User: The target is a DUF721 domain-containing protein: MKKQEAQSIGEIISQLLKDQNLDVKLNETKLIKSWNSLLGDSVARYTTKLYIHNRILYVQLSSAVLRNELSMCRNMLIQRLNKYIGTEVITDIIFK

The starting minibinder is: MTELERLYEQALDAHRNKERLALAELRRRGASPAYIRRRAREFRERYRGLRRIGENLLEKEDRQ

Here is the predicted structure of the unmutated complex.
Amino acid sequence: MKKQEAQSIGEIISQLLKDQNLDVKLNETKLIKSWNSLLGDSVARYTTKLYIHNRILYVQLSSAVLRNELSMCRNMLIQRLNKYIGTEVITDIIFK
Amino acid sequence: MTELERLYEQALDAHRNKERLALAELRRRGASPAYIRRRAREFRERYRGLRRIGENLLEKEDRQ
Repeated sequence: MKKQEAQSIGEIISQLLKDQNLDVKLNETKLIKSWNSLLGDSVARYTTKLYIHNRILYVQLSSAVLRNELSMCRNMLIQRLNKYIGTEVITDIIFK
Repeated sequence: MTELERLYEQALDAHRNKERLALAELRRRGASPAYIRRRAREFRERYRGLRRIGENLLEKEDRQ
């Protein structure tokens, strides 16, 4: 491989920031996609909206019974979802 | 004991405590035995739901 010219400090910093932001977005997407496989079809069927904002996973459910059941497992879900990704993507879950 | 197992036991204990306090309050207020049995059944159904979700999460942790 031929040598490339050294990047400026500004170019290196800009690339690092883009990589970190892309990594954050990729991990958030991966966590959201993992919801169905980790919770199963019986939960996924009642999940109407999933999104992350400010490290909080918002879960909209169409079943009050399921919302209550998942709320009792909030801390388990946080730990399991983050462990699946391998980093702390979320710090809390809000069920609505 | 793993962290997920610890969190599971904490959730089970919290639900048991919630049930105990709620049923004791119903008895103190003089609720009928039939009403207390209905509420106890509701707690058992919720406990079953909690176990179903929690055990599934533990099982999938083992696969990872």

Model: All structures and binding changes here are computed predictions, not measurements.

User: Would ordering the L4Y, L57F mutant give me a better binder?

Model: No, it is predicted to be far worse. Binder L4, on helix 1, rests against target M76, Q79 and R80, and binder L57, on helix 2, against target M76 and L77. Aromatic rings may crowd this patch, though the mutant cannot be placed reliably.

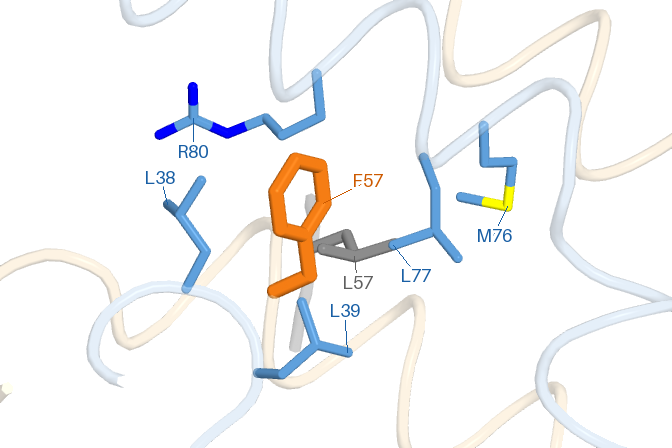
L57F is overlaid on the earlier pose, old side chain gray and new orange, with target L39, M76 and L77 in blue. Throughout, dashed lines are the polar contacts of just the one model drawn; the text counts only contacts that most of the models share.

User: Do I53V and Q64S hurt binding?

Model: Yes, predicted binding falls sharply. Binder I53 fits against target E69, L70 and C73, while the binder's terminal Q64 only grazes the target. The new contacts are uncertain, but valine, one carbon smaller, may leave a gap.

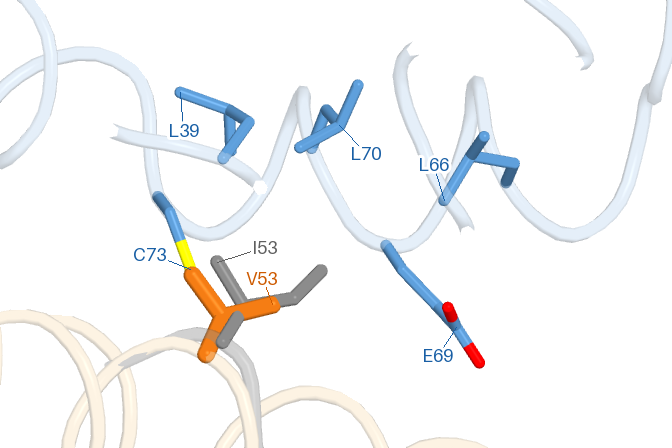
I53V is overlaid on the earlier pose near target E69, L70 and C73.

User: If we swap in L7S and Q64H, does the binder hold on differently?

Model: Yes, it is expected to lose hold, and its position becomes unclear. Binder L7 lies against target N75, M76 and Q79. A small, polar serine probably covers them poorly, although Q64H may contribute.

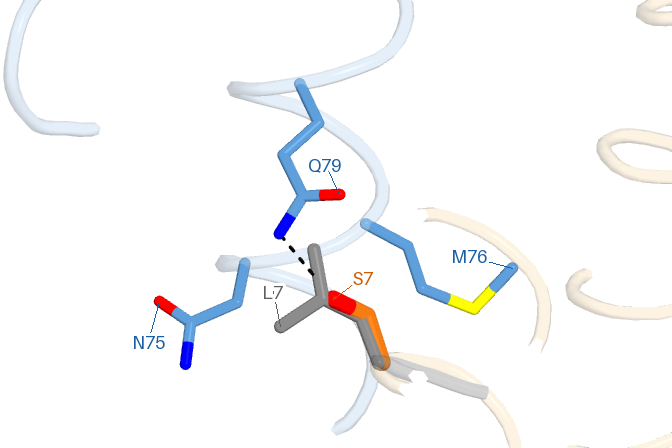
L7S is shown beside target N75, M76 and Q79.

User: Would G49H with E61D be a better binder to order?

Model: No, a far worse one is predicted, with no dependable placement. Binder G49 skims target E69, where histidine may not fit. Binder E61 forms a salt bridge with target K83, which the shorter aspartate may struggle to reach.

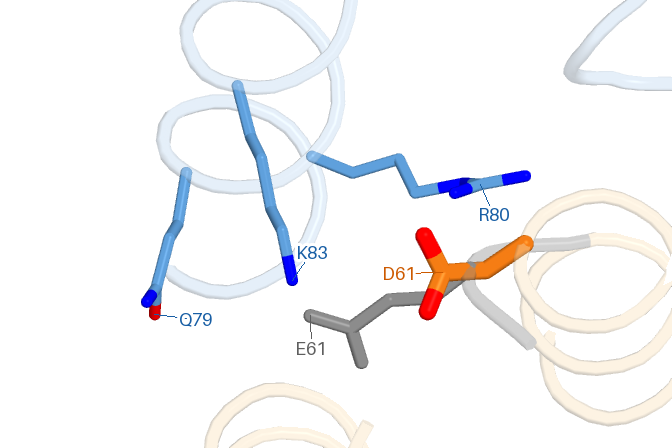
E61D is shown with target Q79, R80 and K83.

User: Do L7W and K60Y hurt binding?

Model: Yes, badly, in the prediction. Binder K60 touches target L38 and makes backbone hydrogen bonds with target S37 and R80. Large rings here and at binder position 7 could disturb the fit, but no clear arrangement emerges.

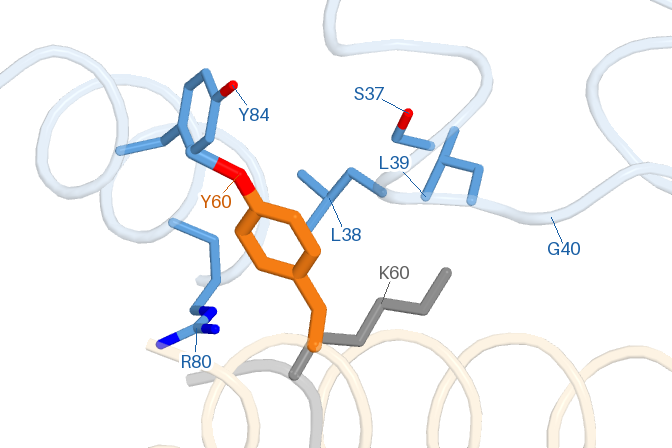
K60Y appears among target S37, L38, R80 and Y84.

User: With A22T, R46G and K60T, does the hold change?

Model: Yes, the modelled hold weakens, and the docking is uncertain. Binder A22 has no lasting target contact, and binder R46 brushes target N68 and M72. Glycine may destabilize helix 2, or losing the lysine's contacts may matter.

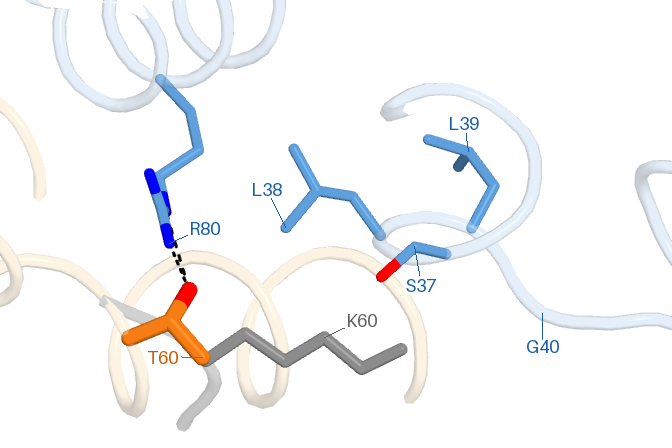
K60T is shown near target S37, L38 and R80.

User: Would ordering Y8V with K60N improve on what I have?

Model: No, it is computed to be far worse. Binder Y8 leans on target M76, which valine may cover less well, and asparagine has less reach than lysine. Both explanations are tentative without a trustworthy structure.

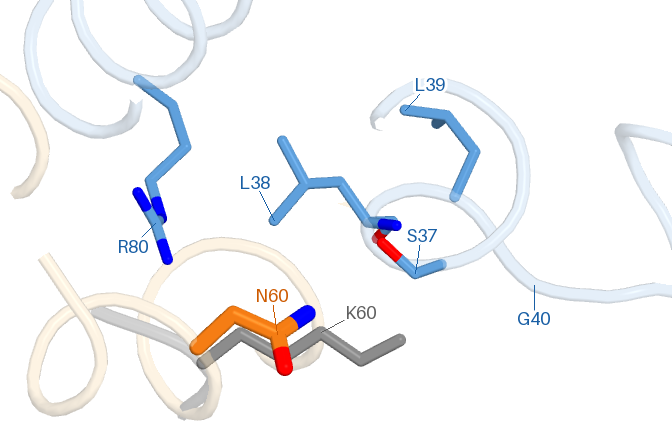
K60N is laid onto the earlier pose beside target S37, L38 and R80.

User: Do A11L, L50F and K60L hurt binding?

Model: Yes, a large loss is predicted, with no settled fit. Binder L50 presses on target M72, which binder A11 just reaches. Enlarging both may crowd that methionine, while K60L removes a charged, hydrogen-bonding tip.

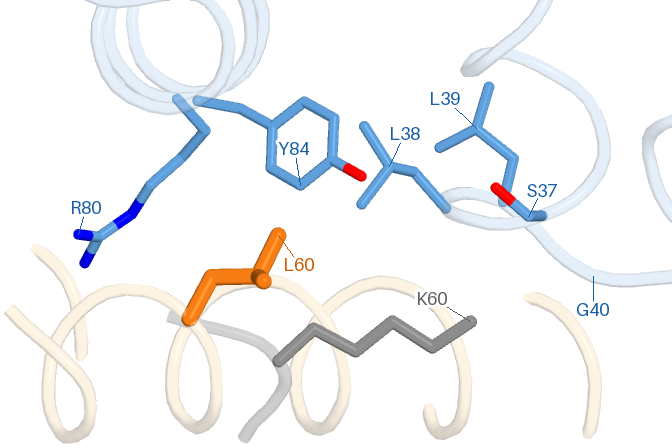
K60L appears with target S37, L38, R80 and Y84.

User: If we swap in Y8F, R52I and L57V, is the hold different?

Model: Yes, it is expected to be much weaker. Binder R52 makes a salt bridge with target E69 that isoleucine cannot form. The other replacements trim side chains touching target M76, though the resulting contacts are unresolved.

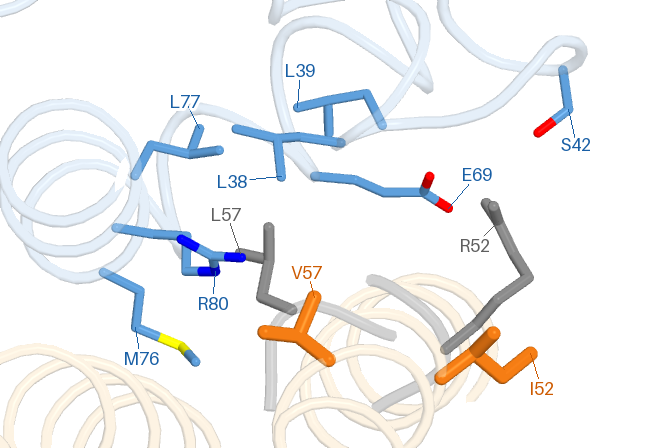
L57V and R52I are overlaid on the earlier pose near target E69, M76 and L77.

User: Would Y8V, K60N and E61D together give me a better binder?

Model: No, a far worse one by prediction, again without a reliable placement. All three shorten side chains, plausibly weakening contacts with target M76, L38 and K83, respectively. The starting design remains the running best.

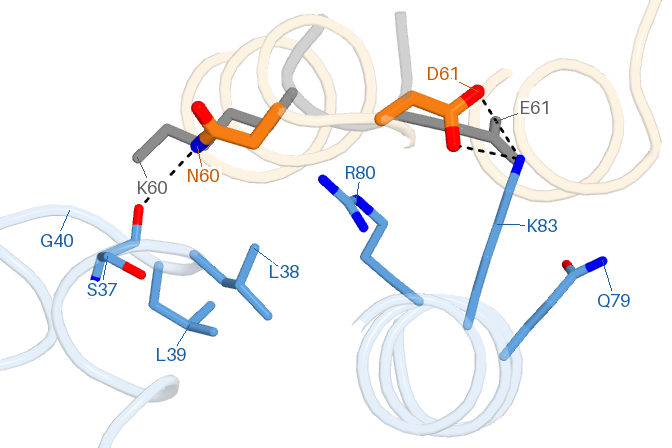
K60N and E61D are shown with target L38, R80 and K83.

User: Do L21S, A22T and K60T hurt binding?

Model: No, they help predicted binding greatly, and this mutant becomes the running best. Binder T60 keeps the backbone hydrogen bond to target R80 but drops the lysine's contacts with target S37 and L38. Binder positions 21 and 22 make no steady target contact before or after, so the contacts don't explain the gain. The earlier mutant with A22T and K60T fared worse, suggesting that R46G harms, L21S helps, or both.

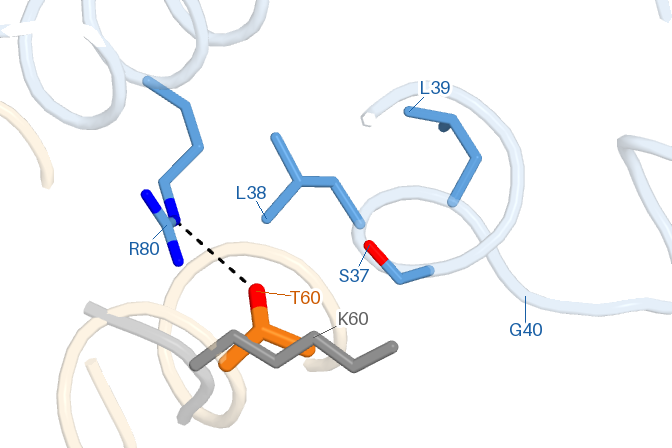
K60T is drawn beside target S37, L38 and R80.

User: If we add L4S, I53M and E61H to that design, does it hold on differently?

Model: Yes, it loses much of its predicted hold and has no definite position. Serine offers less surface to target M76, methionine may fit target L70 and C73 less snugly, and histidine lacks the negative charge that pairs with target K83.

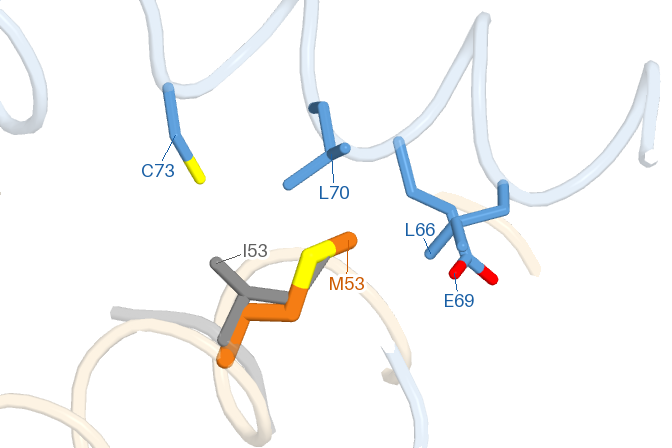
I53M is laid onto the earlier pose near target E69, L70 and C73.

User: Would ordering N56Q with D62A give me a better binder?

Model: Yes, a better one is predicted, and both carry forward. Binder N56 hydrogen-bonds to the backbone of target L38, whereas Q56 bonds to the backbone of target L39 and nestles against that residue. The extra reach may help, but D62A, which has no steady target contact either way, could also contribute.

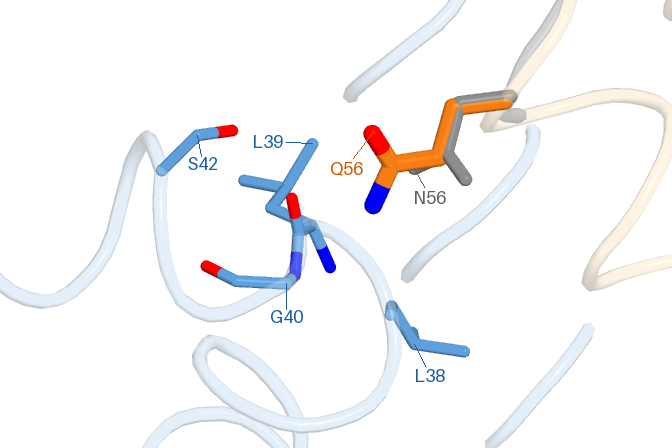
N56Q is shown with target L38, L39, G40 and S42.

User: Do H15L and Q64L hurt binding?

Model: No, modelled binding improves, making this the running best. Binder H15 only grazes target M72, while L15 packs against it, a natural hydrophobic pairing. Binder Q64 has come to rest on target Y84, a contact L64 gives up. That points toward H15L, although neither replacement is tested alone.

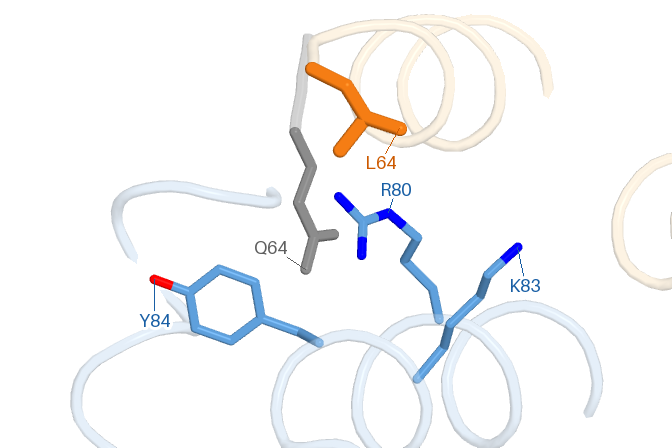
Q64L appears near target R80, K83 and Y84.

User: With Y8F and E61G swapped in, does the hold change?

Model: Yes, the computed hold drops steeply. Binder F8 still meets target M76, as tyrosine does. Binder G61, however, loses glutamate's salt bridge to target K83 and most of its contact with target R80, making it the likelier cause.

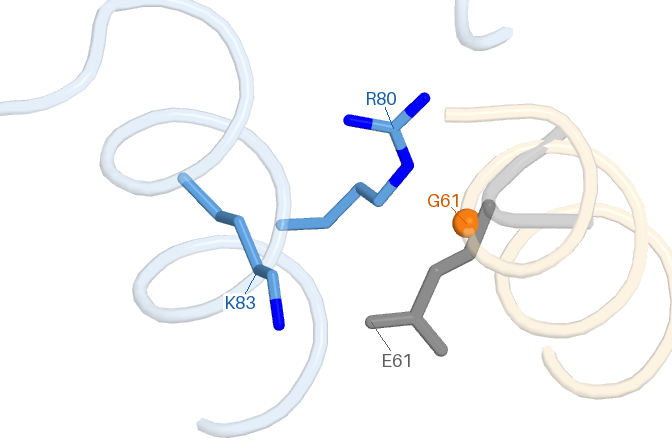
E61G is shown beside target R80 and K83.

User: Would E3N, T60Y and E61Q make a better binder to order?

Model: No, it is predicted to be far worse, with uncertain geometry. In the running best, binder E3 touches target Q79, and binder T60 touches target L38 and hydrogen-bonds to target R80. Asparagine and tyrosine may disrupt these contacts, while glutamine removes the charge facing target K83.

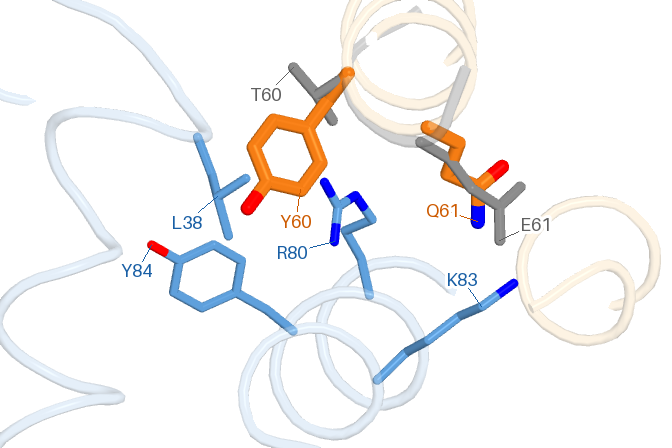
T60Y and E61Q are overlaid on the earlier pose near target L38, R80 and K83.

User: Do E3V and E61D hurt binding?

Model: Yes, severely, according to the prediction, which leaves the complex poorly defined. Valine may suit target Q79 and the binder's helix less well. Aspartate keeps the charge, hinting that length also matters opposite target K83.

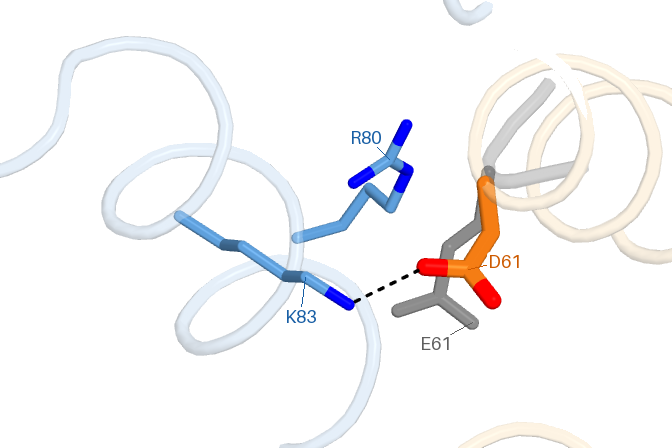
E61D is drawn with target R80 and K83.

User: If we swap in E3R and E61I, does it hold on differently?

Model: Yes, a far weaker hold is expected. Arginine reverses the charge beside target Q79, and isoleucine cannot form a salt bridge with target K83. Either could matter, and the new contacts are unclear.

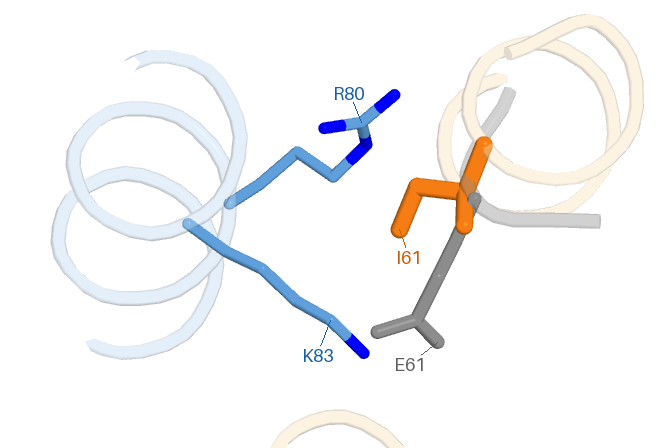
E61I is laid onto the earlier pose beside target R80 and K83.

User: Which design ranks best overall?

Model: The one carrying H15L, L21S, A22T, N56Q, K60T, D62A and Q64L. It has a confidently modelled interface and is predicted to bind far better than the start: MTELERLYEQALDALRNKERSTLAELRRRGASPAYIRRRAREFRERYRGLRRIGEQLLETEARL

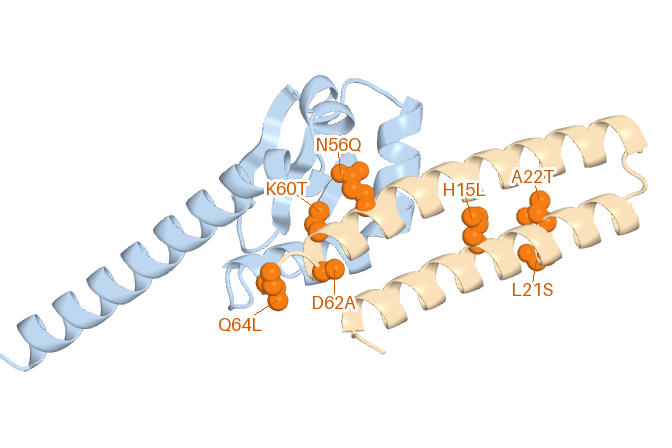
The final complex shows the target in pale blue and the binder in pale orange, with changed side chains as orange spheres.

User: What does this target want from a binder?

Model: The predictions favor a closely fitted hydrophobic face. Binder L4, L7, Y8, L57 and L58 surround target M76, binder L15, L50 and R46 cover target M72, and binder I53 meets target L70 and C73.

Around that face, they favor complementary charges, with binder R52 opposite target E69 and binder E61 opposite target K83. They also favor hydrogen-bonding side chains, with binder Q56 reaching the backbone of target L38 and L39, and binder T60 engaging target R80.

They argue against enlarging or shrinking the core leucines and isoleucine, putting tyrosine at binder position 60, or disturbing either salt bridge. Every mutant that replaces binder E61 ranks far worse. Since replacements always come in groups, each single-position preference remains an inference.